Editing an antibody Fv against a Vibrio YciI family protein

The target is a YciI family protein from Vibrio: MAWIAFLSNKQSHLMSSELLEAHIEYLRKIWPTGVLTLCGPLADDTAIMVFNVDSEQQAKLLVDGDPFSEVNYYQNVRYVEFMDANPGNNFLFEEALRIMSTSEYKSKIDMLKLSRI

The starting Fv, numbered sequentially along each chain, is: VH: QVQLVQSGAELKKPGASVKLSCKASGYTSDDYFISWVKQATGQGLEWIGEIDALNGKTYYNEKFKGRATLTADKSTSTAYMELRSLRSEDSAVYFCARQIMENIFEIWGTGTTVTVSS VL: DIQMTQSPSSLSASVGDRVTITCKASDHIYLLLAWYQQKPGQAPRLLISGAAVRQTGVPSRFSGSGTGKDYTLTISSLQPEDFATYYCQQIYSNHYTFGGGTKVEIK

Predicted starting complex, target first:
């Protein structure tokens, strides 16, 4: 499983060349470990970081270790678990089939059918 | 596959110097850091320092500053560690290790045994 | 400098046992911890980086976890080839430090 951190409420006035260099140095430290697989700014002044970790707590630790967090450069962080869909796992086909066979899923589908009027 | 081939065993007297080599084979010289790690007999691992094989910039464990010198030769893909003013406590196996971006010790050399005795 | 306190220093276990090795950092290292295996007469081998990310070719019985200052290597079912000494290493600071090692002996 993987975790996405959505970073928002950017405080642009806190940026400096020193802060940027510290942030880049942090990214260079964590990237080779395999815990960070994707990160970058979004066009709406937010950012994402995608972590290969087992829990929200671990994702939060990695965000908290970033020099940006020392100055609260992004004041809001939302963590969401996701599953990576790629050719190697046939875009999660077998996982989807497993989910479709659960009683929990079948109950949800039955509720949606009842909402058709 | 990248291998780190280290120089052969050394027998030295106290006060002498030793220069150890670590040659990367099966890979180009342009893209790695090399760390040196000491392991005395029956002891744990102790980091000595690291060198950027591209530009020669070095960082040392303060315990070894002034006695250890790290160098690299890009043309031969070889890193070197010189340890001066040898003491009996310098008797150890010395490993080199290749690092990704100054942190992970991805590939380790075979080690070089240094014996310092009177 | 960040000190790494590794425990136990040695342990004896049987094939099939679950083995747990711990490392405690003197300061927060934010999951920037590696685990190495070293067999007698050999160089260390990188097993796990980022506290929990297994390297290619490392069996799934090896797992890592941890938060803040406290990190664990677990071998879920010990095999004869797992007889070795294990070391943790923090890679957060530029002054890398290792734990003291854990020698795993098979009964």

None of these binders has been made or tested; every structure and binding effect is a computed prediction.

Light Y92, in CDR-L3, hydrogen-bonds through its backbone to target K29. Is the light Y92V mutant expected to bind more tightly than the starting design, our reference?

Prediction: No, binding is weaker, and the mutant cannot be placed reliably on the target. Valine offers the same backbone groups, so the ring may help hold the loop in position.

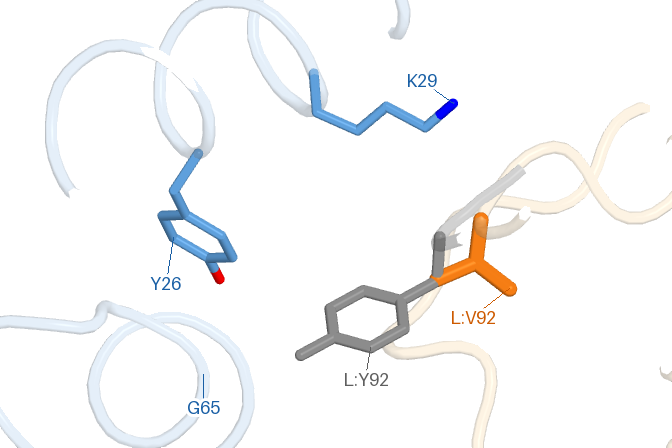
Light Y92V is shown with the old side chain gray, the new one orange, and target Y26, K29 and G65 blue. Each close-up shows one of several predicted models, with close polar atoms joined by dashes; some don't hold up in repeat predictions, and the text doesn't count them.

Light Y30, in CDR-L1, rests against target G65, while light A52, in CDR-L2, grazes target D54. How should we expect light Y30N/A52S to bind compared with the reference?

Prediction: It binds more tightly and becomes the reference. Light N30 lies against target L61, light S52 brushes target N52 and D54, and light I91 gains a backbone hydrogen bond to target K29. The smaller asparagine may let the loop settle differently, but neither edit can be credited alone.

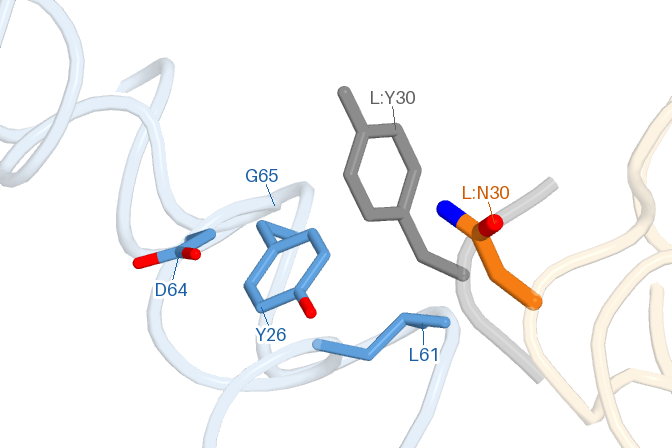
Light Y30N is shown with target Y26, L61, D64 and G65.

Light L31, in CDR-L1, nestles against target Q58 and L62, and light S52 skims target N52 and D54. Is light L31F/S52N expected to keep, gain or lose binding?

Prediction: It is likely to lose a great deal. No dependable bound structure emerges. The phenyl ring may be too bulky for the leucine's place, though the asparagine could contribute.

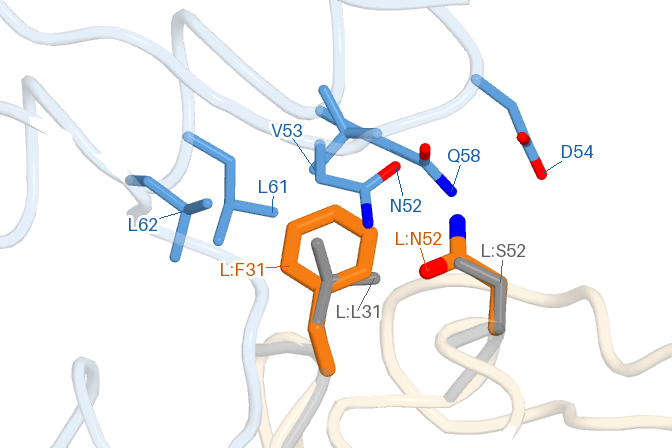
Light L31F/S52N is laid onto the reference pose beside target N52, V53, D54, Q58, L61 and L62.

Take light L31 again, against target Q58 and L62, along with light S93, which just reaches target K29. After light L31H/S93E, would you expect the binder to attach better?

Prediction: No, it attaches far less well, and its placement is uncertain. Polar histidine may suit target L62 poorly. Glutamate near a lysine sounds attractive, but its own effect cannot be separated here.

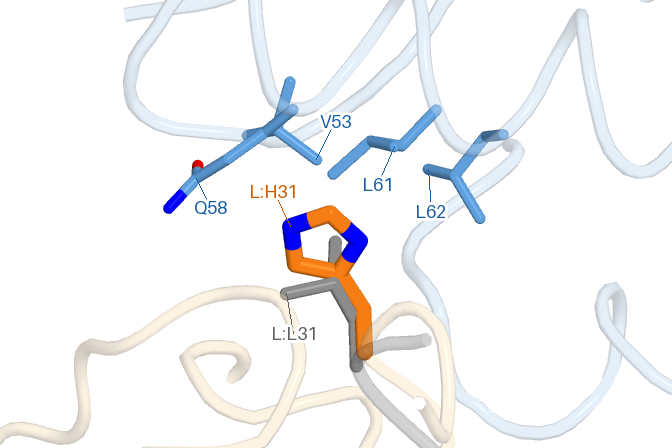
Light L31H is shown with target V53, Q58, L61 and L62.

Heavy I100, in CDR-H3, leans on target P32. Does heavy I100F improve predicted binding?

Prediction: No, it is roughly neutral, so the reference stays. The ring only grazes target P32, and light I91 loses its backbone bond to target K29. Neither contact seems decisive.

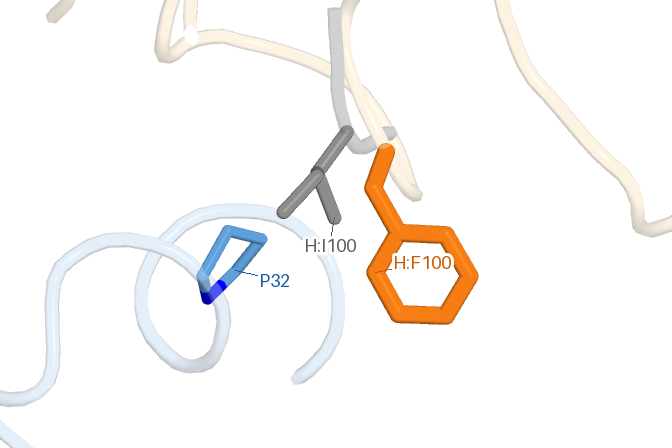
Heavy I100F is shown with target P32.

Heavy Q99 and light Y96 have no lasting contact with the target, and light S52 only brushes target N52 and D54. Would you estimate that heavy Q99M with light S52I/Y96F improves, impairs or maintains binding?

Prediction: It likely improves binding, and all three edits enter the reference. Light I52 now presses against target V53, while heavy M99 and light F96 still make no steady contact. Heavy N103 loses its packing against target P32, and light I91 its bond to target K29. The new hydrophobic pairing is a plausible cause, although the other edits might help by shaping the loops.

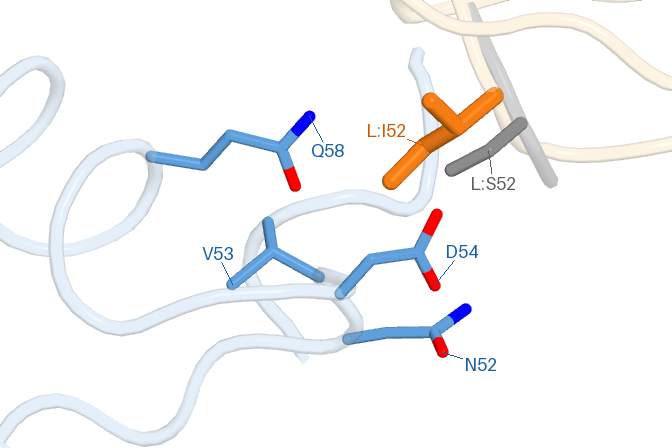
Light S52I is shown with target N52, V53, D54 and Q58.

Light L31 meets target Q58 and L62, light V53 covers target G34 and V35, and the light Y92 backbone bonds to target K29. Is light L31V/V53M/Y92N predicted to bind more tightly than the reference?

Prediction: No, binding is much weaker, with no trustworthy pose. Shortening the leucine, lengthening the valine and removing the ring could each spoil the fit, so the blame cannot be divided.

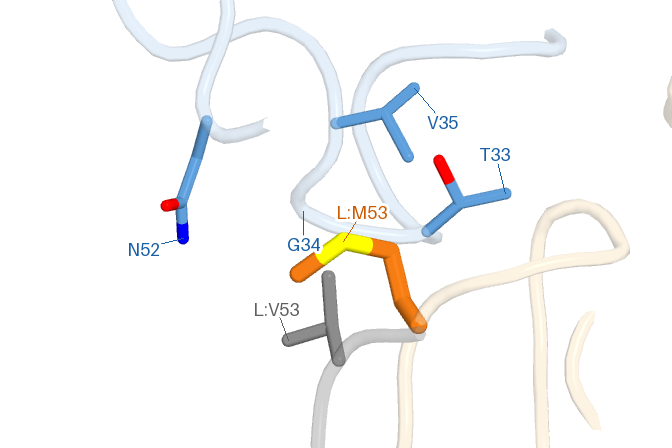
Light V53M is shown with target T33, G34, V35 and N52.

Light S49, a framework residue, sits against target T33 and hydrogen-bonds to its backbone. How would you expect light S49H to bind compared with the reference?

Prediction: It binds more weakly. Histidine keeps both the packing and the hydrogen bond, so the contacts do not explain the loss.

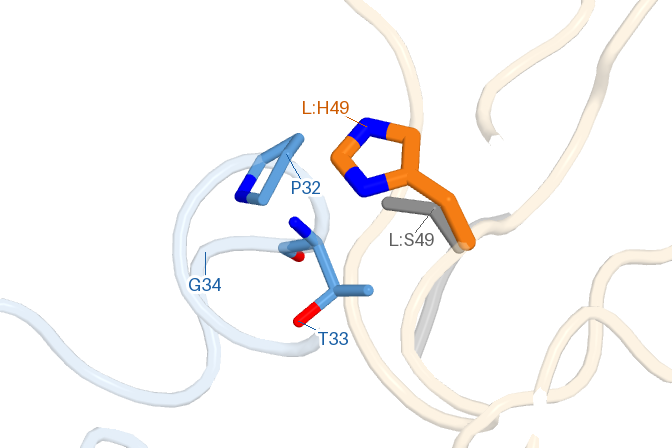
Light S49H is shown with target P32, T33 and G34.

Heavy I104, in CDR-H3, lies against target P32 and T33. Is heavy I104F expected to keep, gain or lose binding?

Prediction: It is likely to lose binding heavily. The mutant finds no convincing position on the target. A broad, rigid ring may be unable to fit where isoleucine does.

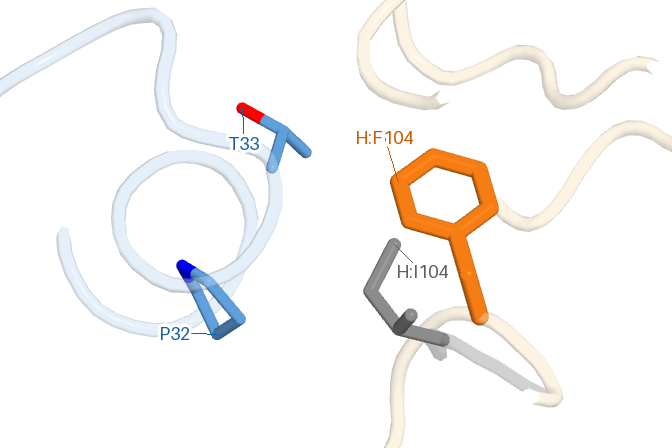
Heavy I104F is shown with target P32 and T33.

Heavy E102 sits near the like charge of target E25, and heavy I104 still touches target P32 and T33. After heavy E102D/I104L, should we expect the binder to attach better?

Prediction: No, about as before, and the reference stands. Heavy D102 has no steady contact, heavy L104 retains only target P32, and light G66 loses a backbone hydrogen bond to target Q58. Reduced repulsion may offset the lost contacts.

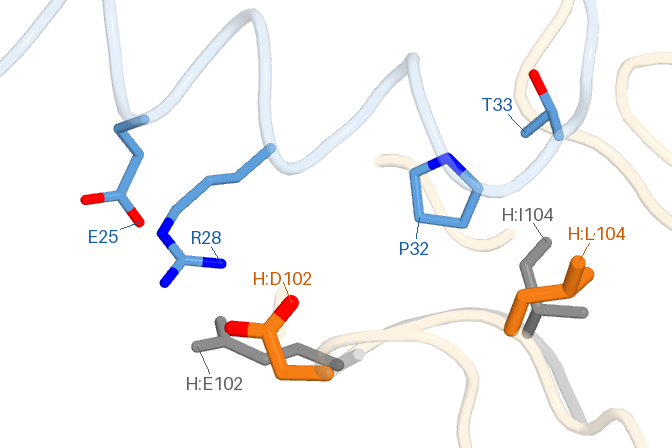
Heavy E102D/I104L is shown with target E25, R28, P32 and T33.

Heavy N103 hydrogen-bonds to the backbone of target K29. Light N30 now only skims target L61, L62 and G65, and light I91 grazes target K29 and T33. Does heavy N103H with light N30K/I91L improve predicted binding?

Prediction: No, it makes binding much worse. Histidine may disrupt the hydrogen bond, or lysine may be unwelcome beside the target's leucines, but no reliable structure emerges to decide.

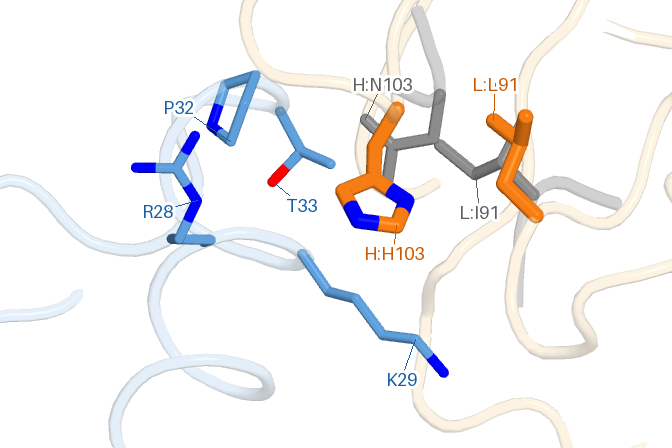
Heavy N103H and light I91L are shown with target R28, K29, P32 and T33.

Heavy M101 lies across target R28 and P32, near the bond from heavy N103 to the target K29 backbone. Would you estimate that heavy M101Y/N103D improves, impairs or maintains binding?

Prediction: It likely impairs binding. Heavy Y101 keeps only target P32 and heavy D103 scarcely reaches target K29, although light I91 regains its backbone bond there. Flexible methionine may follow this surface better, and aspartate lacks the hydrogen-bond donor of asparagine.

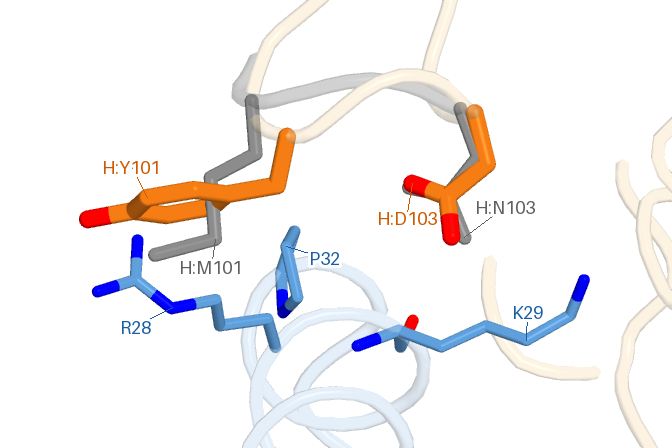
Heavy M101Y/N103D is shown with target R28, K29 and P32.

Light G50, in CDR-L2, makes only glancing contact with target T33 and V35. Is light G50S predicted to bind more tightly than the reference?

Prediction: No, binding is far weaker, and the bound arrangement is uncertain. There may be no room for a side chain, or the loop may need a backbone shape that glycine adopts most easily.

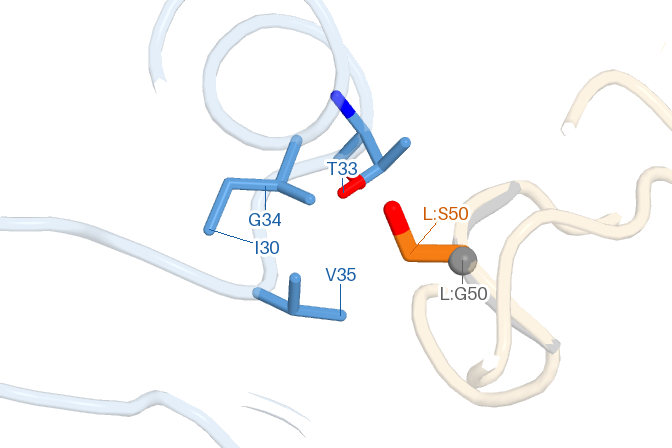
Light G50S is laid onto the reference pose beside target I30, T33, G34 and V35.

Return to light Y92 and its backbone bond to target K29. How should we expect light Y92F to bind compared with the reference?

Prediction: It binds about as the reference does and is not carried forward. The bond to target K29 survives, though light G66 loses its bond to target Q58. Set beside light Y92V, this suggests that the ring matters and the hydroxyl is dispensable.

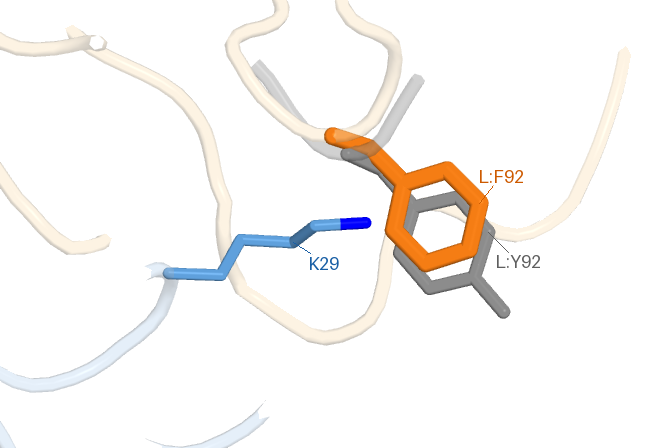
Light Y92F is shown with target K29.

Light G50 brushes target T33 and V35, and light V53 rests on target G34 and V35. Is light G50A/V53L expected to keep, gain or lose binding?

Prediction: It is likely to lose a great deal, and no clear pose is found. Each edit adds just one carbon. The light G50S result casts suspicion on the alanine, although the leucine may also crowd the target.

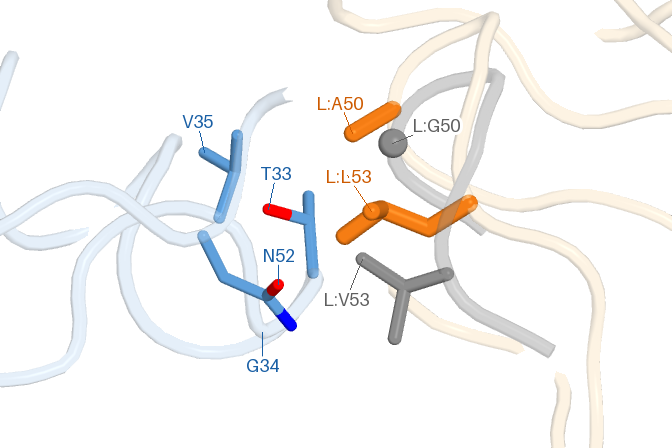
Light G50A/V53L is shown with target T33, G34, V35 and N52.

Light N30 skims target L61, L62 and G65, light L31 sits against target Q58 and L62, and light G50 grazes target T33 and V35. After light N30Y/L31Q/G50S, would you expect the binder to attach better?

Prediction: No, it attaches far less well, with no credible placement. Light G50S is damaging alone and could account for this, though a polar glutamine in place of leucine may add to the harm.

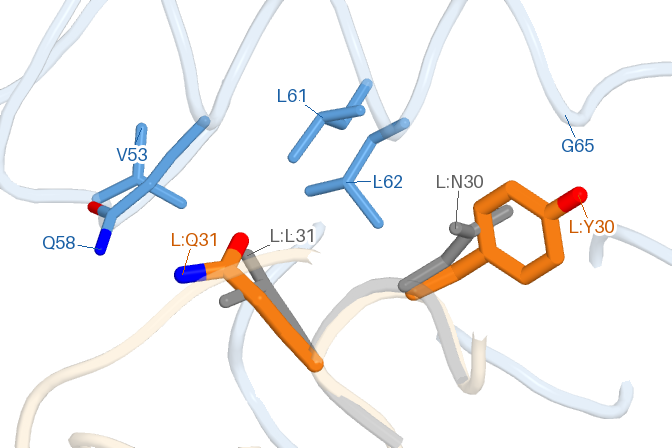
Light N30Y/L31Q is laid onto the reference pose beside target V53, Q58, L61, L62 and G65.

Consider heavy I104 again, against target P32 and T33. Does heavy I104R improve predicted binding?

Prediction: Yes, greatly, and this mutant becomes the reference. Heavy R104 hydrogen-bonds to the backbones of target W31 and L36 and lies along target W31, P32 and G34. Target R28 gains salt bridges with heavy D31 and D52, plus packing from heavy F33. In exchange, heavy I100 leaves target P32, and target K29 loses its bond from heavy N103 and its packing with light L32. Arginine's flexible stem probably carries hydrogen-bond donors to backbone carbonyls, something isoleucine, leucine and phenylalanine side chains cannot do, and the heavy chain appears to reseat as a result.

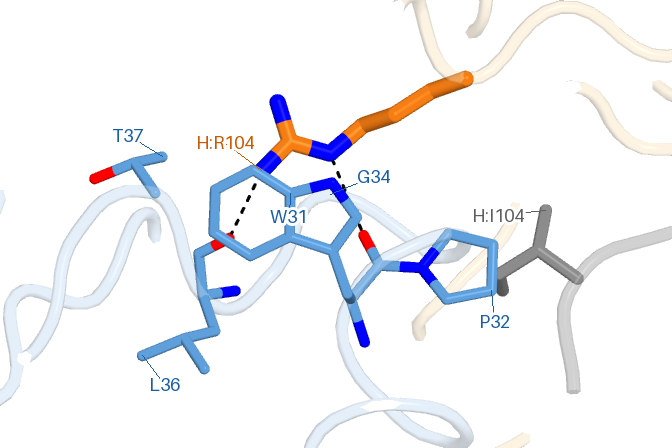
Heavy I104R is shown with the old binder laid onto the new pose, beside target W31, P32, G34, L36 and T37.

The best design overall carries heavy Q99M/I104R and light Y30N/A52I/Y96F. It has a confidently modelled interface and is predicted to bind far better than the start: VH: QVQLVQSGAELKKPGASVKLSCKASGYTSDDYFISWVKQATGQGLEWIGEIDALNGKTYYNEKFKGRATLTADKSTSTAYMELRSLRSEDSAVYFCARMIMENRFEIWGTGTTVTVSS VL: DIQMTQSPSSLSASVGDRVTITCKASDHINLLLAWYQQKPGQAPRLLISGAIVRQTGVPSRFSGSGTGKDYTLTISSLQPEDFATYYCQQIYSNHFTFGGGTKVEIK

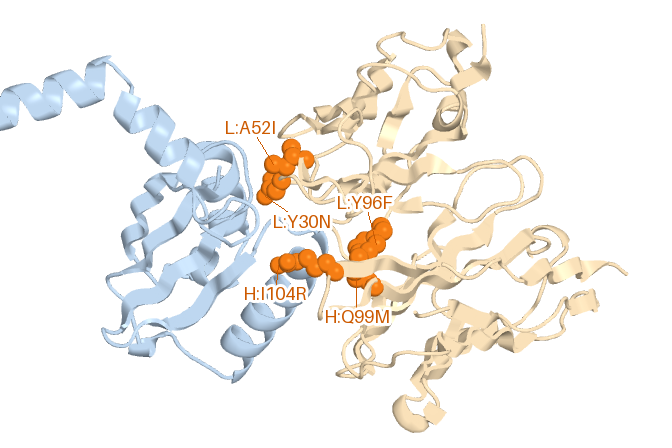
The whole final complex is shown with the target pale blue, the binder pale orange, and side chains that differ from the start as orange spheres.

What, then, does this target want from a binder? The predictions favor a grip on the stretch from target R28 to L36. On the heavy chain, that means arginine at 104 to bond with the target backbone, methionines at 99 and 101 against target P32, and heavy D31, D52, F33 and L54 to surround target R28 with negative charge and nonpolar surface.

On the light chain, they favor moderately sized aliphatic side chains: light L31 against target Q58 and L62, light I52 against target V53, and light V53 over target G34 and V35. The evidence for these, and for light N30, comes only from combined edits. Single edits support serine at light 49, glycine at light 50 and an aromatic ring at light 92, whose backbone holds target K29.

The predictions argue against phenylalanine at heavy 104, histidine at light 49, valine at light 92 and even a small side chain at light 50. Every combination that replaces light L31 also fares far worse, so they favor leaving that leucine in place.